Shaping an antibody interface against SdhE

A leucine near the start of a helix, flanked by an asparagine and a glutamate, lay where the two chains of an antibody Fv met their target, the FAD assembly factor SdhE from Thiomicrorhabdus. All structures and changes in binding described here came from computation, not from measurement.

The target sequence was: MNDMESQQSFEIWKKQMRFAAKRGNLETELLLVKFINQLQFYPQEDRQHLQQLLAQSDQDLFCWLLQASEHVDPACDDSIPAQFRSLIQQIKTVYLS

The starting design was: VH: EVQLVESGGGLVQPGGSLRLSCAASEFTISFNLMSWVRQAPGKGLEWVSVIYIVGSTKYADSVKGRFTISRDNSKNTLYLQMNSLRAEDTGVYYCARMGSSESGYWGQGTLVTVSS VL: DIQMTQSPSSLSASVGDRVTITCQASQDVGDYLNWYQQKPGKAPKLLIFDATNLVTGVPSRFSASGSGTDFTFTISSLQPEDIATYYCHQFLKLPFTFGQGTRLEIK

Backbone model:
Amino acid sequence: MNDMESQQSFEIWKKQMRFAAKRGNLETELLLVKFINQLQFYPQEDRQHLQQLLAQSDQDLFCWLLQASEHVDPACDDSIPAQFRSLIQQIKTVYLS
Amino acid sequence: EVQLVESGGGLVQPGGSLRLSCAASEFTISFNLMSWVRQAPGKGLEWVSVIYIVGSTKYADSVKGRFTISRDNSKNTLYLQMNSLRAEDTGVYYCARMGSSESGYWGQGTLVTVSS
Amino acid sequence: DIQMTQSPSSLSASVGDRVTITCQASQDVGDYLNWYQQKPGKAPKLLIFDATNLVTGVPSRFSASGSGTDFTFTISSLQPEDIATYYCHQFLKLPFTFGQGTRLEIK
């Protein structure tokens, strides 16, 4: 498979993920879009994993990804499914950098 | 119903200070991306500042170092502290909840006049 | 900074005319673009969100299209209550810039 066809498939996947990131809370959406936009290559397992995270509810993603600095709820961190902990940390790191 | 009510505008001399307030009802300020937007008389809209849910703040270059956005969750109120005011800061200041889809909302504005 | 350039800056048209306003971004903003209507003495009102979507309750004569850098706002049949200034606004990248506005008047 040539690099141009692989890159086109990856860019199509990124567009699909940006659409999947749309939701009611704007900061949640912009946080997710920032992460998607900076991806250059992403293995198939990681692509499926991100797609699974994006399918979670707005309330869960808000709780896991965004906490106001003056209102921290430790139950939100405790509620993060183990399978998403590393991915959530990566997303937060990109957003806060 | 959602309401955003700005206050604290008025007449001030150049070099002076004002603090604008924006009281919110029917939603929690700290769970939303909040901005100040201004409009000089007869001119267009200009974004001024944003406070993110995570607490980070950002400013337009024209106000950086002089203006500070903040919020007080116990009063559900957004603030804009404006120092070292200049004539070009004159305008109506709007408080806005920035929203995805249809969830954005603007207040009615408060007038700031900087004049000797 | 992403520059948002609206055309035209002002426009005079008759009731029933089709009105078209364009907005060009200096960088790709995807569909993170809103259109606002501002009537004299009032706060801006959201008409179109995410480049193409009509806000619930806004008359169907309003529409918009585009993505990336080139955006179009259309009033299919101008009505007297449409006298206003119209703004495009990108909210992908700081600073969240507005177009300079298009003032629409009835002949």

Binder residues are marked HC (heavy chain) or LC (light chain) and numbered sequentially along each chain; unmarked residues belong to the target. Each round was compared with the baseline, the best design up to that point.

At the outset that leucine, L26, lay against HC L33 and LC F91. HC Y52 and HC I53 rested on E27, while HC S100 and LC Y32 hydrogen-bonded to E29. Salt bridges joined LC D31 to K22 and the framework residue HC R71 to E70.

Round 1 made the change LC L33V in CDR-L1, and the modelled interface was essentially unchanged. Neither side chain had a steady contact with the target, so the baseline was kept.

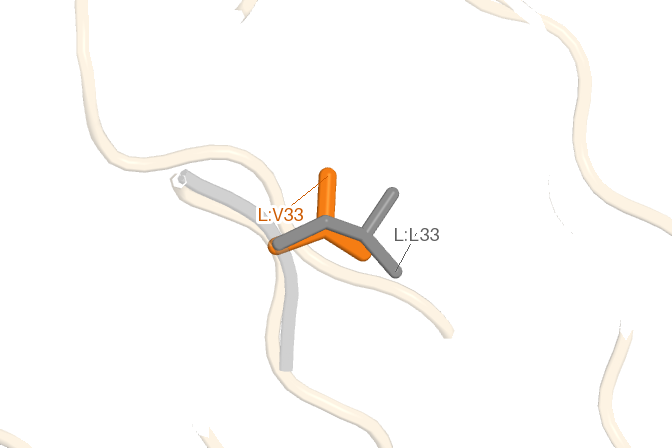
LC L33V, with no target residue near enough to draw; close-ups show old side chains in gray, new ones in orange and target residues in blue. Here and below, any dashes link polar atoms that lie close in one sampled model; only those that persist from model to model count as bonds in the text.

Round 2 combined HC V54M and HC G55Q in CDR-H2 with LC D31W in CDR-L1, and the modelled interface deteriorated sharply. HC V54 had rested on L66, HC G55 had grazed S69, and LC D31 had paired with K22. The variant could not be placed reliably. Added bulk or the forfeited charge pair may have been responsible.

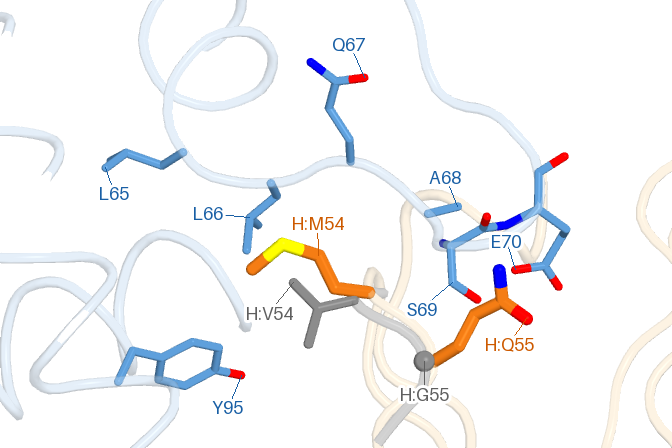
HC V54M and HC G55Q laid onto the baseline pose, near L66, S69 and E70.

In round 3, the CDR-H3 changes HC M98F, HC G99V and HC S100Y brought a severe deterioration of the modelled interface. The first two positions had only brushed L26, and the serine had bonded to E29. No dependable pose emerged, perhaps because the enlarged loop no longer fitted.

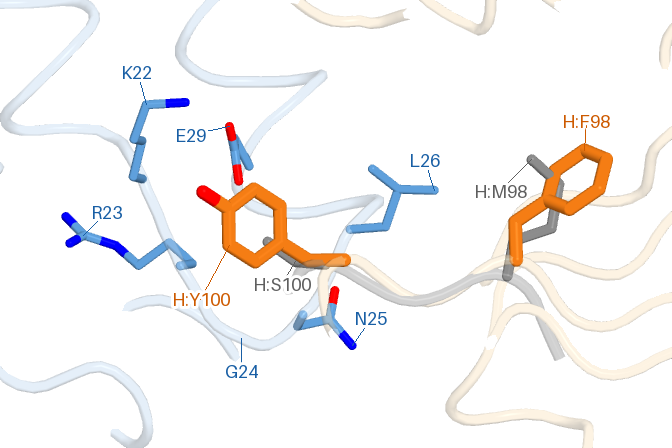
HC S100Y and HC M98F beside the target stretch K22 to L26 and E29.

With HC Y52R (CDR-H2), HC S103G (CDR-H3) and LC L92F (CDR-L3) in round 4, the modelled interface again deteriorated greatly. The tyrosine had lain against E27 and Y95, while HC S103 and LC L92 had skimmed G24 and V33, respectively. Arginine might have complemented E27, but the binding pose became uncertain and no single change could be blamed.

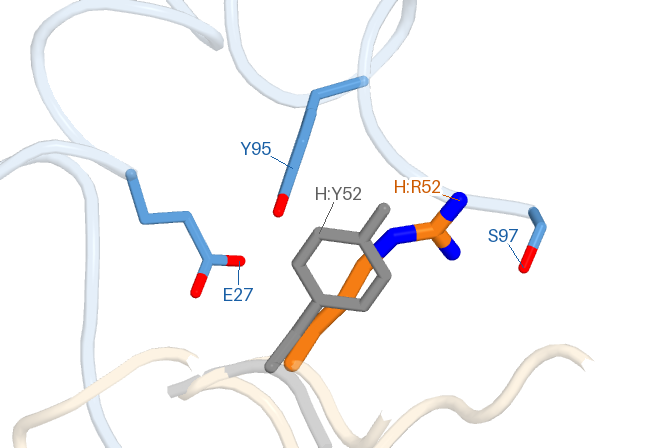
HC Y52R with E27, Y95 and S97.

Round 5 introduced HC S30I, HC G55N and HC G99I, one in each heavy-chain CDR, and the modelled interface deteriorated markedly. The original small residues had been in faint contact with A68, S69 and L26, respectively. The variant found no trustworthy placement, possibly for lack of room or of glycine's backbone freedom.

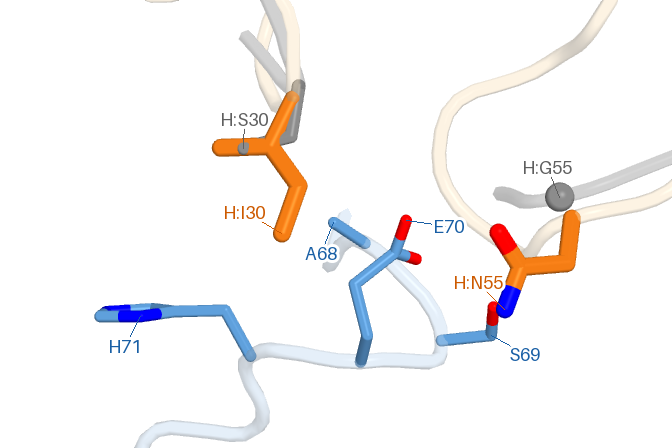
HC S30I and HC G55N superimposed on the baseline pose, near A68 to H71.

HC V54L, HC G99L and HC S100L followed in round 6, with another large deterioration of the modelled interface. Leucine could in principle extend the valine's contact with L66, but could not reproduce the serine's hydrogen bond to E29. The pose was unresolved, and the starting design remained the baseline.

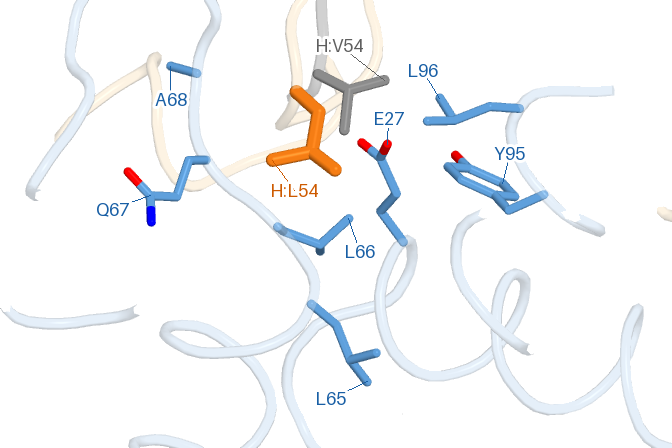
HC V54L placed on the baseline pose, near E27, L66 and Y95.

Round 7 brought together HC F31N (CDR-H1), HC Y52M (CDR-H2) and LC K93E (CDR-L3), and the modelled interface improved greatly. The asparagine kept the phenylalanine's backbone hydrogen bond to N25 and its contact with F62, and the methionine lay on E27 and Y95 as the tyrosine had. LC position 93 had no steady partner before or after. Elsewhere, HC S100 gained a hydrogen bond to the G24 backbone, and HC L33 left L26. Slimmer side chains may have let the loops settle better, although the contacts hardly explained so large a gain. All three changes entered the baseline.

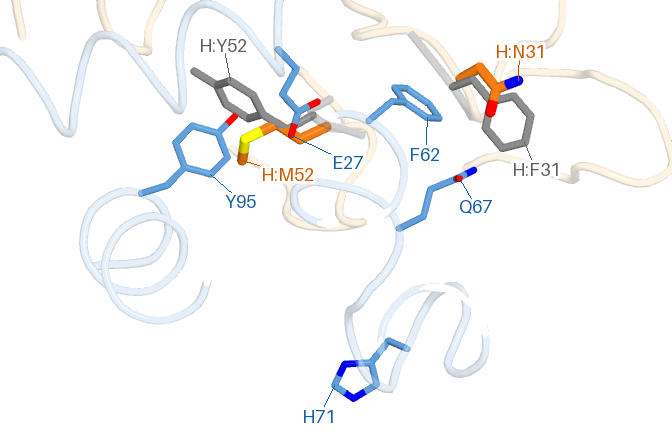
HC F31N and HC Y52M with E27, F62 and Y95.

Under HC V54G, HC M98D and LC F91Y (CDR-L3) in round 8, the modelled interface deteriorated. Glycine gave up the valine's packing on L66 and its backbone hydrogen bond to E27. The aspartate remained marginal to L26, and the tyrosine kept the phenylalanine's contact there. HC S100 lost its hold on L26 and its bonds to the R23 and G24 backbone. Either site of loss could have mattered, and the changes were discarded.

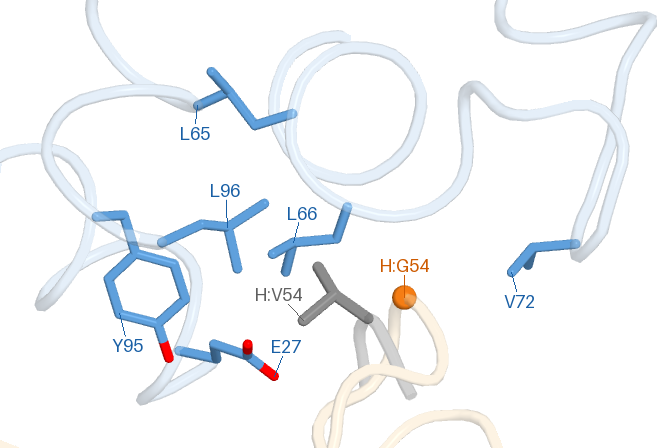
HC V54G with E27, L66 and V72.

Round 9 tested HC M98F alone, which left the modelled interface about level. The ring, like the methionine, only brushed L26. HC V54 gained contact with Y95 while HC S100 lost its packing on L26, and the baseline stood.

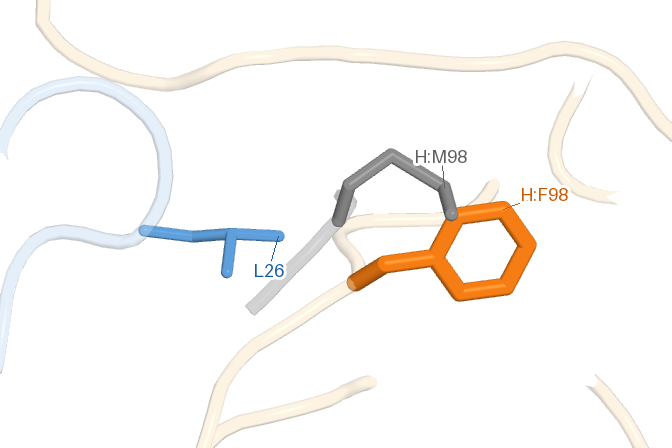
HC M98F beside L26.

In round 10 the change was LC G30L in CDR-L1, and the modelled interface improved. Glycine had made no steady contact, whereas leucine reached R18, whose long aliphatic stem can support a hydrophobic neighbour. That added packing probably accounted for the gain, though the Y95 contact also passed from HC M52 to HC V54. The leucine was carried forward.

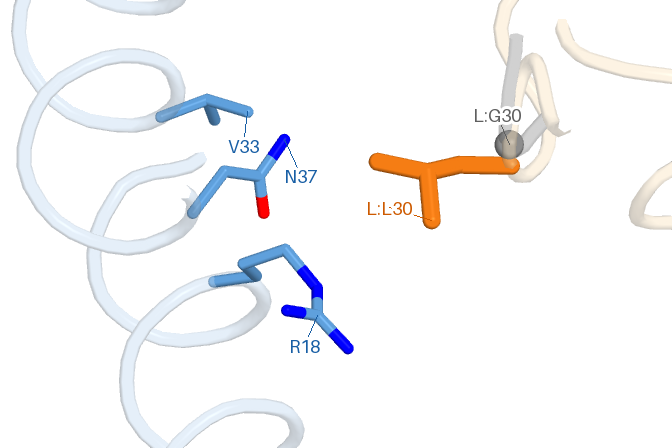
LC G30L with R18, V33 and N37.

HC M52S, in round 11, caused the modelled interface to deteriorate. Methionine had packed against E27, but the short serine scarcely reached it, and HC V54 lost Y95. Side-chain length appeared useful in this setting, and methionine was retained.

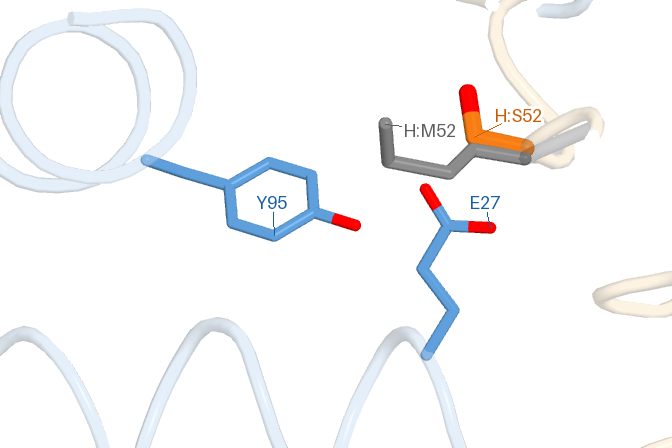
HC M52S with E27 and Y95.

Round 12 combined HC N31S, HC G55S and HC S100F, and the modelled interface deteriorated steeply. HC S31 lost the asparagine's hold on N25 and F62. Yet HC S55 formed new hydrogen bonds to S69 and E70, and HC F100 spread over G24, N25, L26 and E29, where the serine had by then made only light contact. The extra contacts evidently did not compensate for the CDR-H1 loss or for possible strain in the loops. The baseline was unchanged.

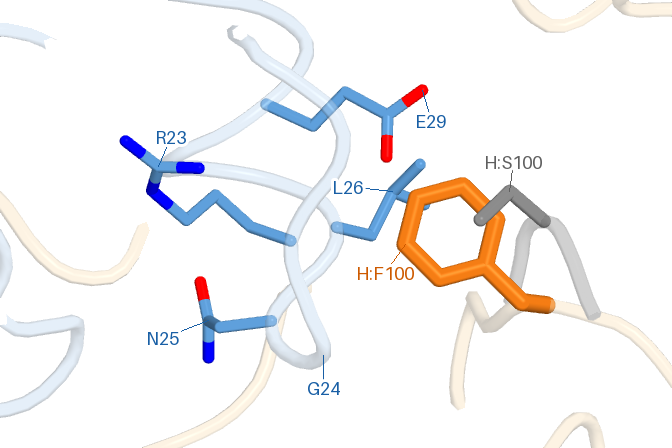
HC S100F with R23 to L26 and E29.

Round 13 joined HC I53V and HC V54R in CDR-H2 with HC M98F, and the modelled interface improved. HC V53 preserved the isoleucine's backbone hydrogen bond to E27 and its packing on E27, F62 and L66, and added A68. Where HC V54 had touched L66 and Y95, arginine lay along L31 and L66 and hydrogen-bonded to the K92 backbone, a good use of its nonpolar stem and polar tip. HC F98 stayed peripheral to L26. In addition, HC M52 and LC L94 reached L96, and LC D50 paired with K22. The three changes were adopted together, with the CDR-H2 pair the likelier source of the gain.

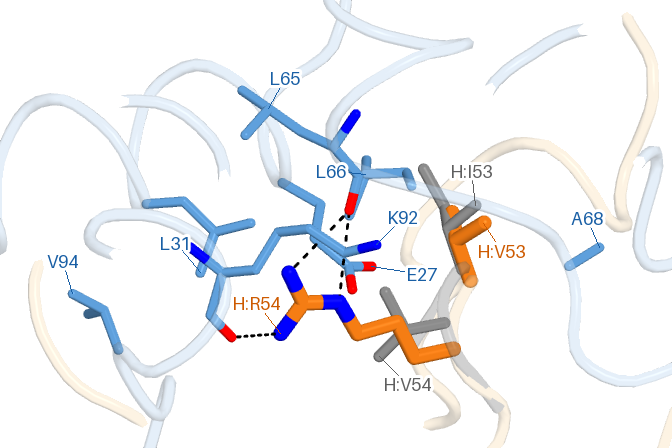
HC V54R and HC I53V with E27, L31, L66, A68 and K92.

After LC Y32M in CDR-L1, tried in round 14, the modelled interface deteriorated. Methionine still packed on E29 and L30 but had no hydroxyl to bond with E29. New contacts elsewhere, including a salt bridge from HC R54 to E27, did not offset this. The tyrosine's hydrogen bond therefore seemed valuable, and it was kept.

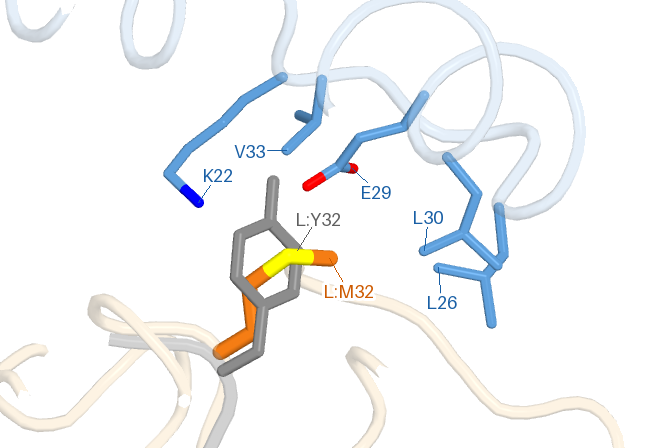
LC Y32M with L26, E29, L30 and V33.

Round 15, HC G99S, made no appreciable difference to the modelled interface. Serine grazed L26 as glycine had. HC L33 reached E27 and the LC L92 backbone bonded to K34, while LC D31 lost K22 and LC F96 lost L26 and L30. These shifts apparently balanced, and the change was not adopted.

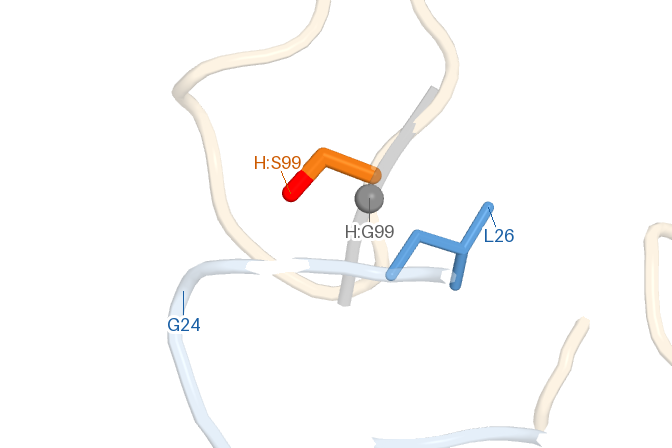
HC G99S beside G24 and L26.

Round 16 made the change HC R54L, and the modelled interface deteriorated. Leucine packed on L66, Q67 and Y95 and made a backbone hydrogen bond to E27, but surrendered the arginine's contacts with L31 and K92. The binder's contacts with L96 and R18 also lapsed. Hydrophobic bulk seemed a poor substitute for the arginine's reach and polar tip, so arginine stayed.

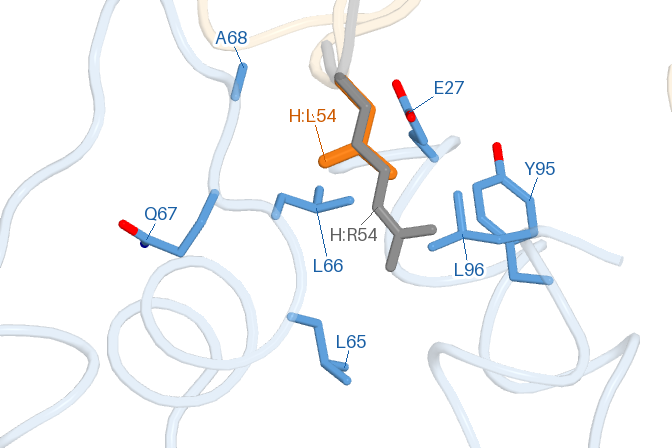
HC R54L with E27, L66, Q67 and Y95.

In round 17, HC M52S, HC G99S and HC G104T (CDR-H3) left the modelled interface much as it was. HC S52 gave up the methionine's packing on E27 and L96, HC S99 only skimmed L26, and HC position 104 stayed clear of the target. LC D31 lost K22, while HC L33 gained E27. That gain may have covered for the shorter side chain, but the contacts did not settle why HC M52S was tolerated here and not in round 11. The baseline was retained.

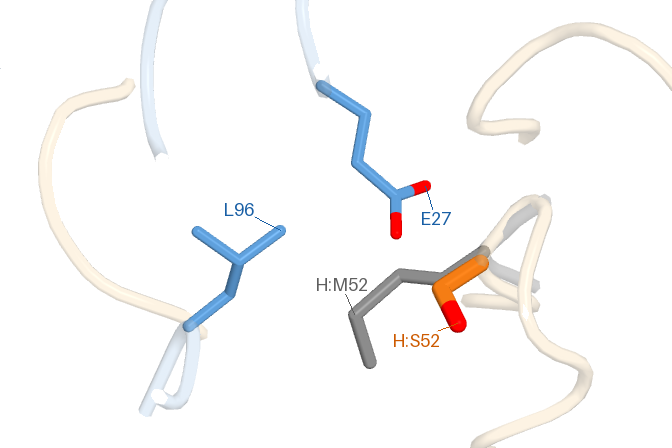
HC M52S with E27 and L96.

The best design was thus that of round 13, carrying HC F31N, HC Y52M, HC I53V, HC V54R, HC M98F, LC G30L and LC K93E. Its modelled interface was confidently placed and greatly improved over the start, and it included a salt bridge from LC E93 to K34 that had not been evident when the change was made.

Its sequence was: VH: EVQLVESGGGLVQPGGSLRLSCAASEFTISNNLMSWVRQAPGKGLEWVSVIMVRGSTKYADSVKGRFTISRDNSKNTLYLQMNSLRAEDTGVYYCARFGSSESGYWGQGTLVTVSS VL: DIQMTQSPSSLSASVGDRVTITCQASQDVLDYLNWYQQKPGKAPKLLIFDATNLVTGVPSRFSASGSGTDFTFTISSLQPEDIATYYCHQFLELPFTFGQGTRLEIK

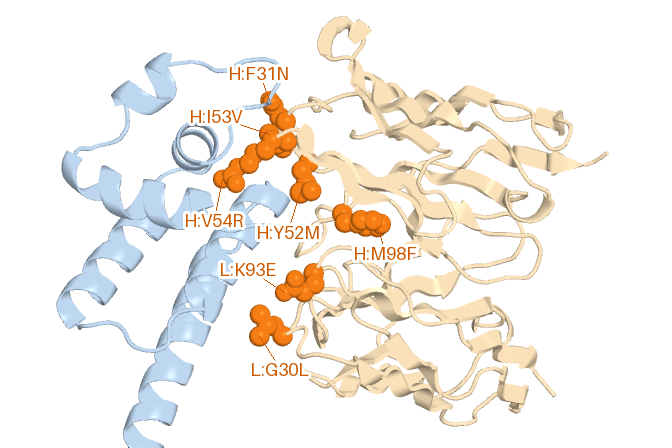
The final complex, with the target in pale blue, the binder in pale orange and side chains differing from the start as orange spheres.

Overall, the predictions favored nonpolar cover for the target's hydrophobic residues, with polar partners around them. The aromatic LC F91 and LC F96 covered L26, and the compact HC V53 met F62 and L66 while its backbone bonded to E27. HC N31 held N25, and HC S100 and LC Y32 offered hydroxyls to E29. Acidic LC residues 31, 50 and 93 faced K22 and K34, and HC R71 faced E70. Single changes supported leucine at LC 30 against R18, tyrosine over methionine at LC 32, arginine over leucine at HC 54 and, less consistently, methionine over serine at HC 52. The predictions disfavored every variant that replaced HC G55 or put a bulky residue at HC 99 or HC 100, although those changes were only ever tested in combination.